Substitutions in a minibinder against a tail fiber protein

An arginine on a strand of the target, a tail fiber protein, met the starting binder in two ways: its backbone paired with the binder's first strand, while its side chain reached acidic residues on the binder's helix.

Target sequence: MSVIGSKVGRLDIRLVRGDSQRVGGRWRRHNRRTGQITPVDLTGWGGTLELRSPDGGEQWYAQSCQTMSTDGCAIADIPATALTAPVWAVRRSGQWKISVTNTATGTRKTIAWGYWTLSA

Starting minibinder, 69 residues: DPDEEELPWAAQLNAKGKPSASASSDGKTVSFTYGGRTQERESEDPKDAAIIIADFLDFVESFKKLAAQ

In silico complex, binder last:
């Protein structure tokens, strides 16, 4: 029986104000009986990175993922300017996630999440 | 298929260091470290743990290559 992290990649991240930074996830399936690993082809899907409030209730930042791959990767390139507005002097931690959406069906899946902190 | 599970990973590229992974002696827990961050996953036995470790190491390589584009 799987108890920890079996359905979503969990990672806590440290963001640095003024840096270009990359965060990503990969969604593949694993057949435990045969050992086969099958990618979920994410080309044609949309991907979104969110930084949310500490309780997860408010979206404080969102951007698209710049890379969506046949091997199931979704990668967001956070630009150096993303977290420089004055409000980010007080927004110093929260939850992040990457979700992917099949644009033809509307199916949405969170593939990665964790807690973020923002330094200097 | 009842034997299939989702095997999602997360990473931050700006992190420093080499990826590493290890399994508990009974093969029931796998721990993965990259960039000073650690993820854990359950596994069934040492064979399953080895497959999961290989997938993580492959993920880190794929992530680096894609992010470099």
């Amino acid at each position: 029986m799987s108890v920890i992290g079996s359905k979503v990649g969990r990672l806590d991240i440290r963001l640095v104000r003024g840096d270009s930074q990359r965060v990503g996830g990969r969604w593949r399936r694993h057949n435990r009986r045969t050992g086969q690993i099958t990618p979920v082809d994410l080309t044609g899907w949309g991907g979104t990175l969110e930084l949310r409030s500490p309780d997860g209730g408010e979206q404080w930042y969102a951007q698209s993922c710049q890379t969506m791959s046949t091997d199931g990767c979704a990668i967001a390139d956070i630009p150096a300017t993303a977290l420089t507005a004055p409000v980010w002097a007080v927004r110093r931690s929260g939850q992040w996630k990457i979700s992917v959406t099949n644009t033809a069906t509307g199916t949405r899946k969170t593939i990665a999440w964790g807690y973020w902190t923002l330094s200097a | 298929d009842p034997d299939e599970e989702e095997l999602p990973w997360a990473a931050q590229l700006n992190a420093k260091g080499k990826p590493s992974a290890s399994a508990s002696s009974d093969g029931k827990t796998v721990s993965f470290t990259y960039g000073g961050r650690t993820q854990e996953r359950e596994s069934e036995d040492p064979k399953d743990a080895a497959i999961i470790i290989a997938d993580f190491l492959d993920f880190v390589e794929s992530f680096k290559k894609l992010a470099a584009q």

All structures and binding outcomes here were predicted by a model, not measured. Each candidate was made from the current lead and compared with it, and its substitutions were carried forward only if it took the lead.

1. For this binder, Pro8Leu + Arg41Gln + Ser62Thr was predicted to help binding, and became the current lead. Binder Pro8 had rested against target Lys7, Val8 and Gly9. Leucine, which has the backbone NH that proline lacks, hydrogen-bonded to target Gly9 and reached Trp27 and Ile111. That plausibly helped, although binder Gln41 also gained contacts.

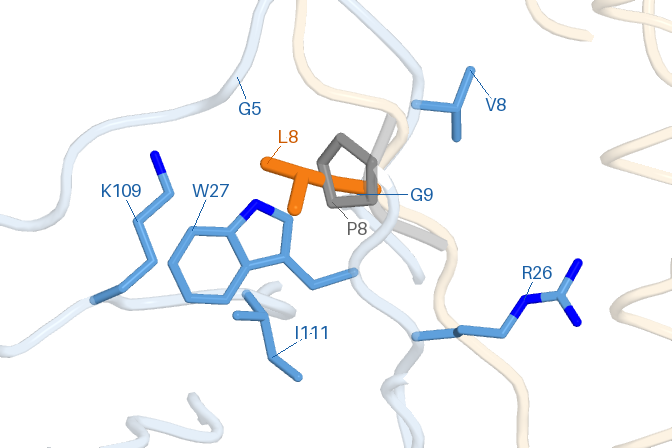
Pro8Leu near target Gly9, Trp27 and Ile111, with the old side chain gray, the new one orange and target residues blue. Throughout, dashed lines are the polar contacts of just the one model drawn; some don't hold up in repeat predictions, and the text doesn't count them.

2. The binder with Glu5Leu + Asp58Tyr + Ala67Phe was expected to bind less avidly than the current lead. Binder position 5 lost salt bridges to target Lys7 and Arg32, and position 58 those to target Arg26 and Arg28. Added packing by binder Phe67 apparently did not compensate.

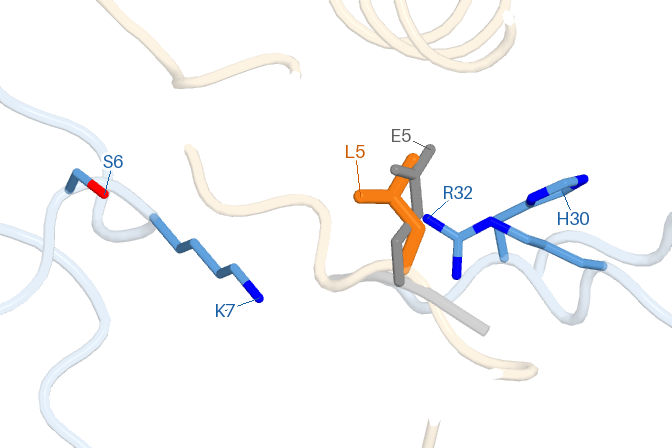
Glu5Leu beside target Lys7, His30 and Arg32.

3. With Glu6Pro + Trp9Phe + Ser43Ala, predicted binding held about steady, leaving the lead unchanged. Binder Pro6 traded salt bridges with target Arg29 and Lys109 for packing against that lysine, while binder Phe9 preserved the backbone pairing with target Arg26.

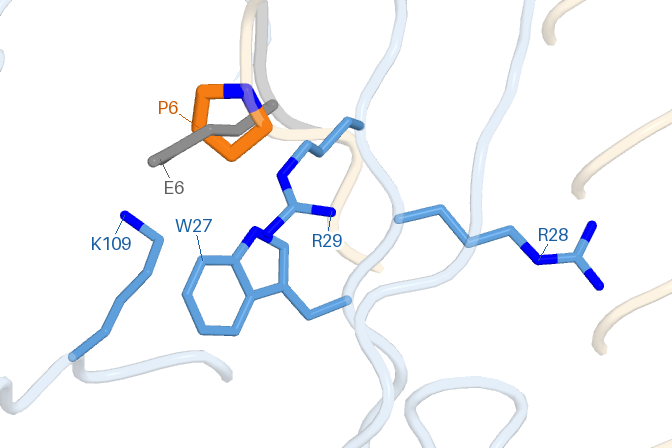
Glu6Pro beside target Arg29 and Lys109.

4. The binder was altered by Leu8Gln + Glu44Leu + Asp55Met, and its modelled grip loosened greatly. No reliable bound arrangement emerged, so the new contacts were unknown. Possible causes included putting a polar group where leucine had met target Trp27 and Ile111, and removing acids that had paired with target Arg26, Arg28 and Arg32.

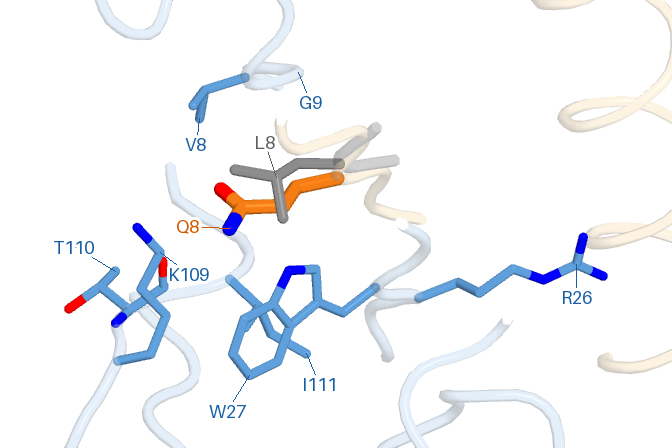
Leu8Gln with target Gly9, Trp27 and Ile111.

5. Phe32Trp + Asp55Tyr + Phe63Ile reduced computed affinity. Binder Tyr55 lay against target Arg26 and Arg28 but could not form aspartate's salt bridges. Binder Ile63 lost the ring's contacts with target Val23, Gly24 and Ile75. Either loss could have mattered; binder position 32 stayed off the interface.

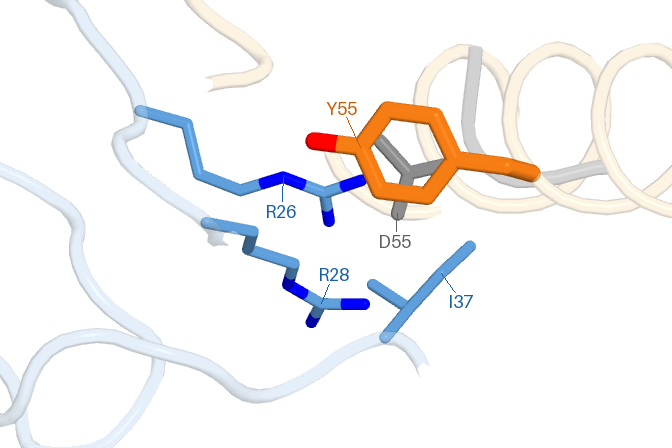
Asp55Tyr beside target Arg26, Arg28 and Ile37.

6. Gln12Met + Gln39Tyr + Asp55Glu was predicted to hinder binding. Binder Met12 packed against target Ile13, Leu15 and Gln21 but gave up glutamine's hydrogen bond to the backbone of target Arg14. That was one possible cost, since binder Glu55 kept its salt bridges and Tyr39 added packing.

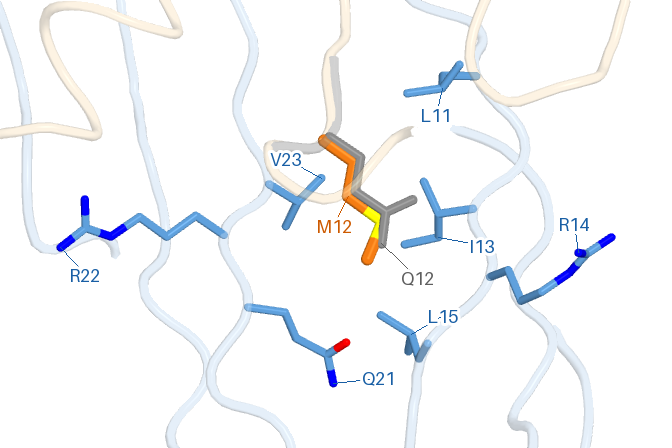
Gln12Met among target Ile13, Arg14, Leu15 and Gln21.

7. The binder with Trp9Phe + Ala15Ser was expected to bind more avidly, and became the current lead. Local contacts did not explain why: binder position 9 kept its backbone bond to target Arg26, and position 15 still made no lasting contact. Elsewhere, binder Glu6 and Asn14 gained hydrogen bonds to target Trp27 and Arg14, respectively.

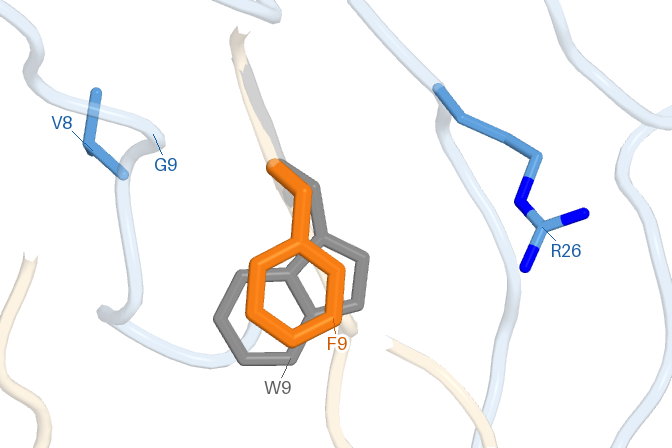
Trp9Phe near target Val8, Gly9 and Arg26.

8. With Ala11Asp + Leu13Trp + Gln39Ala, predicted binding deteriorated. Backbone pairing with target Gly24 and Arg22 survived, but binder Glu6 and Asn14 lost hydrogen bonds. Aspartate may have been awkward within the paired strand, where it found no positive partner.

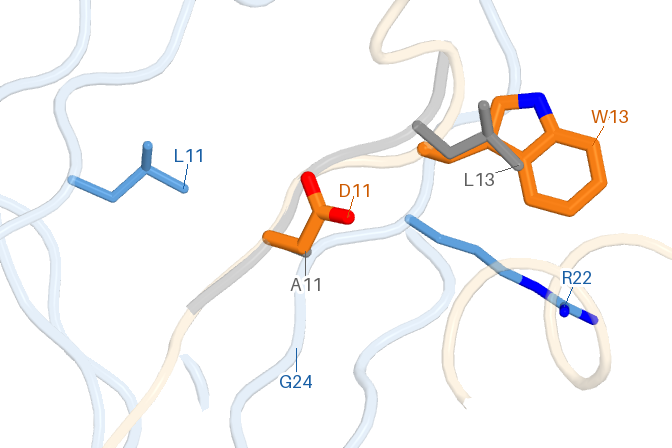
Ala11Asp + Leu13Trp near target Leu11, Arg22 and Gly24.

9. After Leu7Phe + Ala11Ser + Asp45Gln, the binder's modelled grip loosened. Binder Phe7 touched target His30 and Ile37 as leucine had, and binder Ser11 kept its backbone bond. Binder Glu6 and Asn14 again lost hydrogen bonds, suggesting an indirect cost.

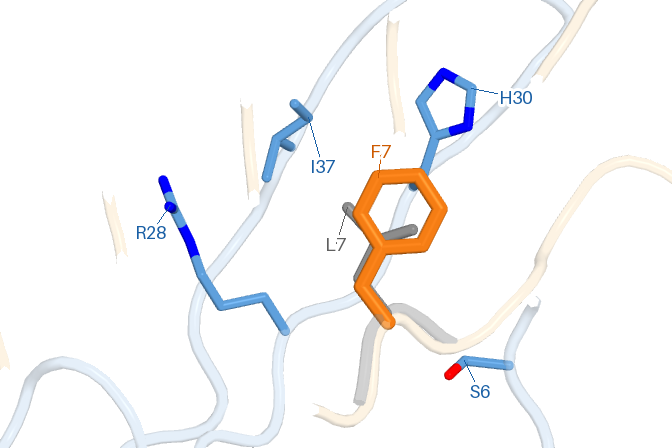
Leu7Phe beside target Arg28, His30 and Ile37.

10. Glu5Asp + Leu8Phe + Phe59Leu sharply reduced computed affinity. Binder Asp5 switched its salt bridge from target Lys7 to Arg32, and binder Phe8 kept leucine's partners while adding target Lys109. Binder Leu59 lost contact with target Gly25, perhaps because a flat ring covers glycine's exposed backbone better than a branched chain does.

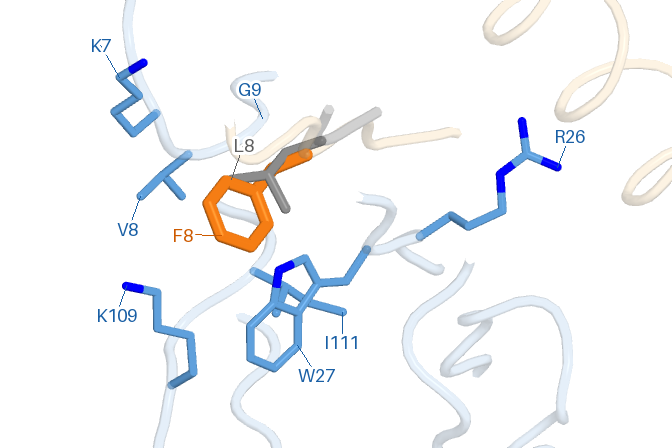
Leu8Phe among target Trp27, Lys109 and Ile111.

11. Glu5Lys + Pro19Leu + Asp48Glu was predicted to help binding greatly, and became the current lead. The longer binder Glu48 kept the salt bridge to target Arg32 and added packing against it. However, binder Lys5 lost the bridge to target Lys7 and brought positive charge near that arginine, while binder Leu19 remained off the interface. The contacts did not explain so large a gain.

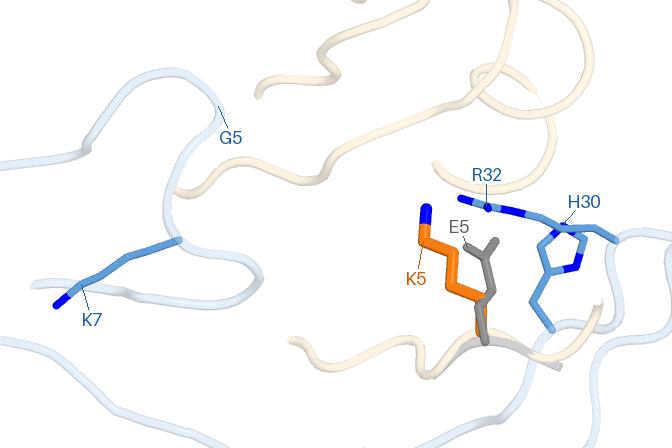
Glu5Lys beside target Lys7, His30 and Arg32.

12. The binder with Glu6Pro + Glu42Pro + Glu44Arg was expected to bind about as avidly as the current lead, and was not kept. Binder Pro6 replaced a salt bridge to target Lys109 with packing. Binder Arg44 exchanged a bridge to target Arg32 for packing and a hydrogen bond to its backbone. Gains and losses may have cancelled.

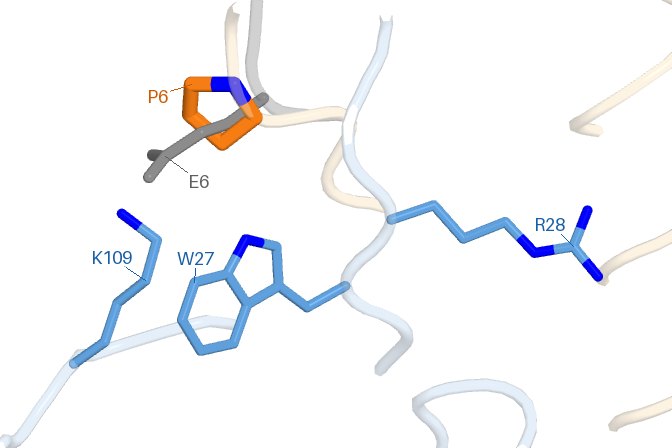
Glu6Pro near target Trp27, Arg28 and Lys109.

13. With Glu6Pro + Ser31Thr + Glu44Arg, predicted binding improved, giving a new lead. Binder Pro6 and Arg44 behaved as in candidate 12, and binder Glu4 gained a salt bridge to target Arg29. The two candidates differed only at binder positions 31 and 42, but neither Thr31 nor the retained Glu42 touched the target consistently, leaving the mechanism unclear.

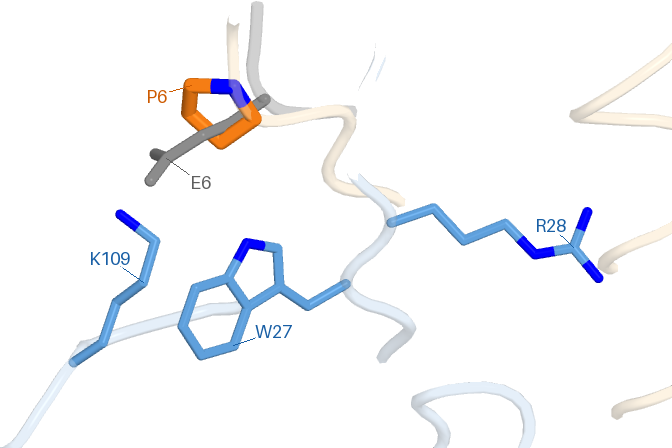
Glu6Pro with target Trp27, Arg28 and Lys109.

14. The binder received Lys5Glu + Phe9Trp + Gln39Phe, and its modelled grip loosened. Binder Glu5 formed salt bridges to target Lys7 and Arg32, and binder Phe39 touched target Val8, while binder Ala10 lost contact with target Leu11. Reversing two earlier substitutions may have contributed, though neither was tested alone.

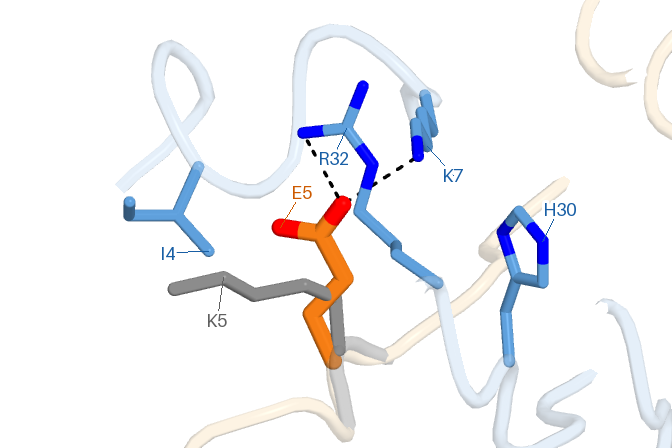
Lys5Glu beside target Lys7, His30 and Arg32.

15. Glu48Arg + Phe59Tyr greatly reduced computed affinity. Binder Arg48 hydrogen-bonded to the backbone of target Arg32 and Arg33, and binder Tyr59 to that of target Gly24. Yet target Arg32 lost both its salt bridge to binder position 48 and its hydrogen bond from binder Arg44, making the charge reversal a plausible cause.

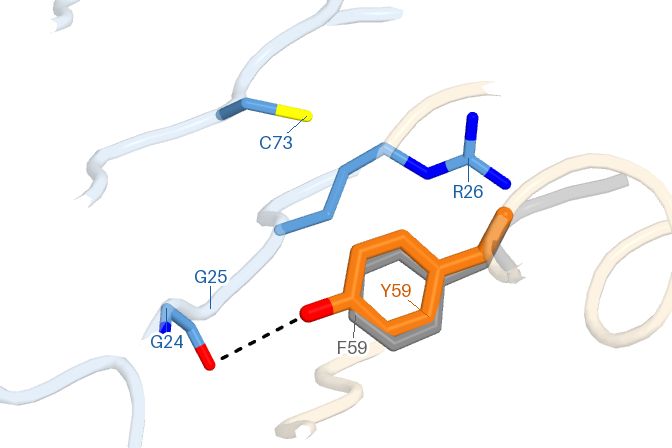
Phe59Tyr near target Gly24, Gly25, Arg26 and Cys73.

16. Glu40Lys + Ser43Phe was predicted to hinder binding severely. The old side chains had only grazed target Lys7 and Arg32, respectively, and neither replacement made a lasting contact. These small changes did not account for the drop.

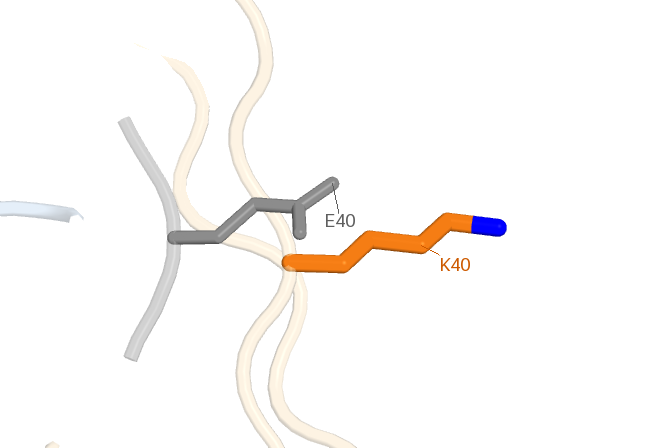
Glu40Lys, with the old binder laid onto the new pose and no target residue close enough to draw.

17. The binder with Lys5Glu + Leu8Ala + Glu42Pro was expected to bind less avidly than the current lead. Binder Ala8 made a backbone bond to target Gly9 but lost leucine's contacts with target Trp27, Lys109, Ile111 and Trp113. A methyl group was probably too short for this patch, and the salt bridges of binder Glu5 brought no rescue.

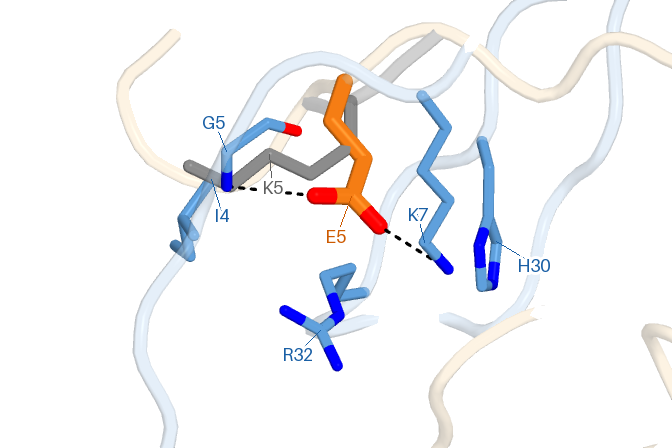
Lys5Glu near target Ile4, Lys7, His30 and Arg32.

18. With Asp1Ser + Phe9Tyr + Phe63Tyr, predicted binding deteriorated sharply. Binder Tyr9 kept its backbone pairing. Binder Tyr63 hydrogen-bonded to the backbone of target Arg22 but left Gly24, and binder Phe59 lost contact with target Gly25. The added hydroxyls may have disturbed ring packing over these glycines.

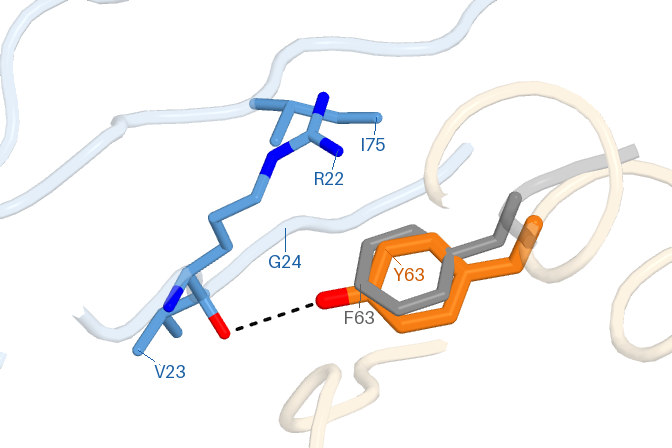
Phe63Tyr near target Arg22, Gly24 and Ile75.

Candidate 13 was the best design overall, with a confidently modelled interface and far better predicted binding than the start.

Final sequence: DPDEKPLLFAAQLNSKGKLSASASSDGKTVTFTYGGRTQEQESRDPKEAAIIIADFLDFVETFKKLAAQ

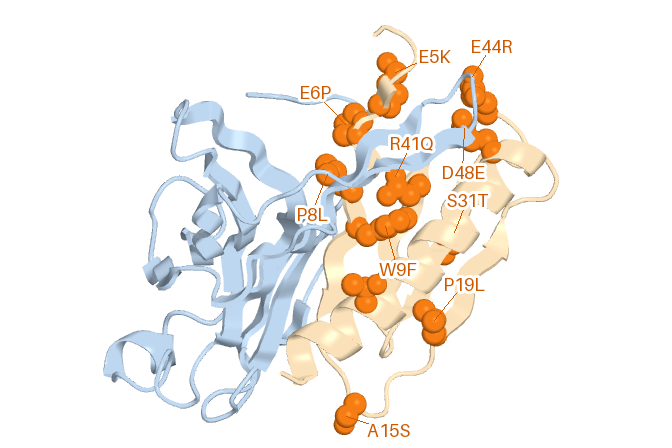
The final complex, with the target pale blue, the binder pale orange and side chains that differ from the start as orange spheres.

The predictions favored a binder strand whose odd positions from 5 to 11, extended by loop residues 3 and 13, paired with the target backbone from Arg32 to Arg22. Side-chain preferences remained inferences, because substitutions came in groups. Binder position 8 favored leucine against target Trp27 and Ile111, and position 12 a glutamine bonded to target Arg14. On the binder's helix, the predictions favored acids at 55 and 58 for target Arg26 and Arg28, glutamate at 48 for target Arg32, and phenylalanines at 59 and 63 over target Gly25 and Gly24.

Candidates fared worse when they removed those acids, replaced those rings, or changed binder Leu8 or Ala11. Charge matching was not favored everywhere, however: despite the arginine-rich target, the best predicted binder had traded glutamates for Lys5, Pro6 and Arg44.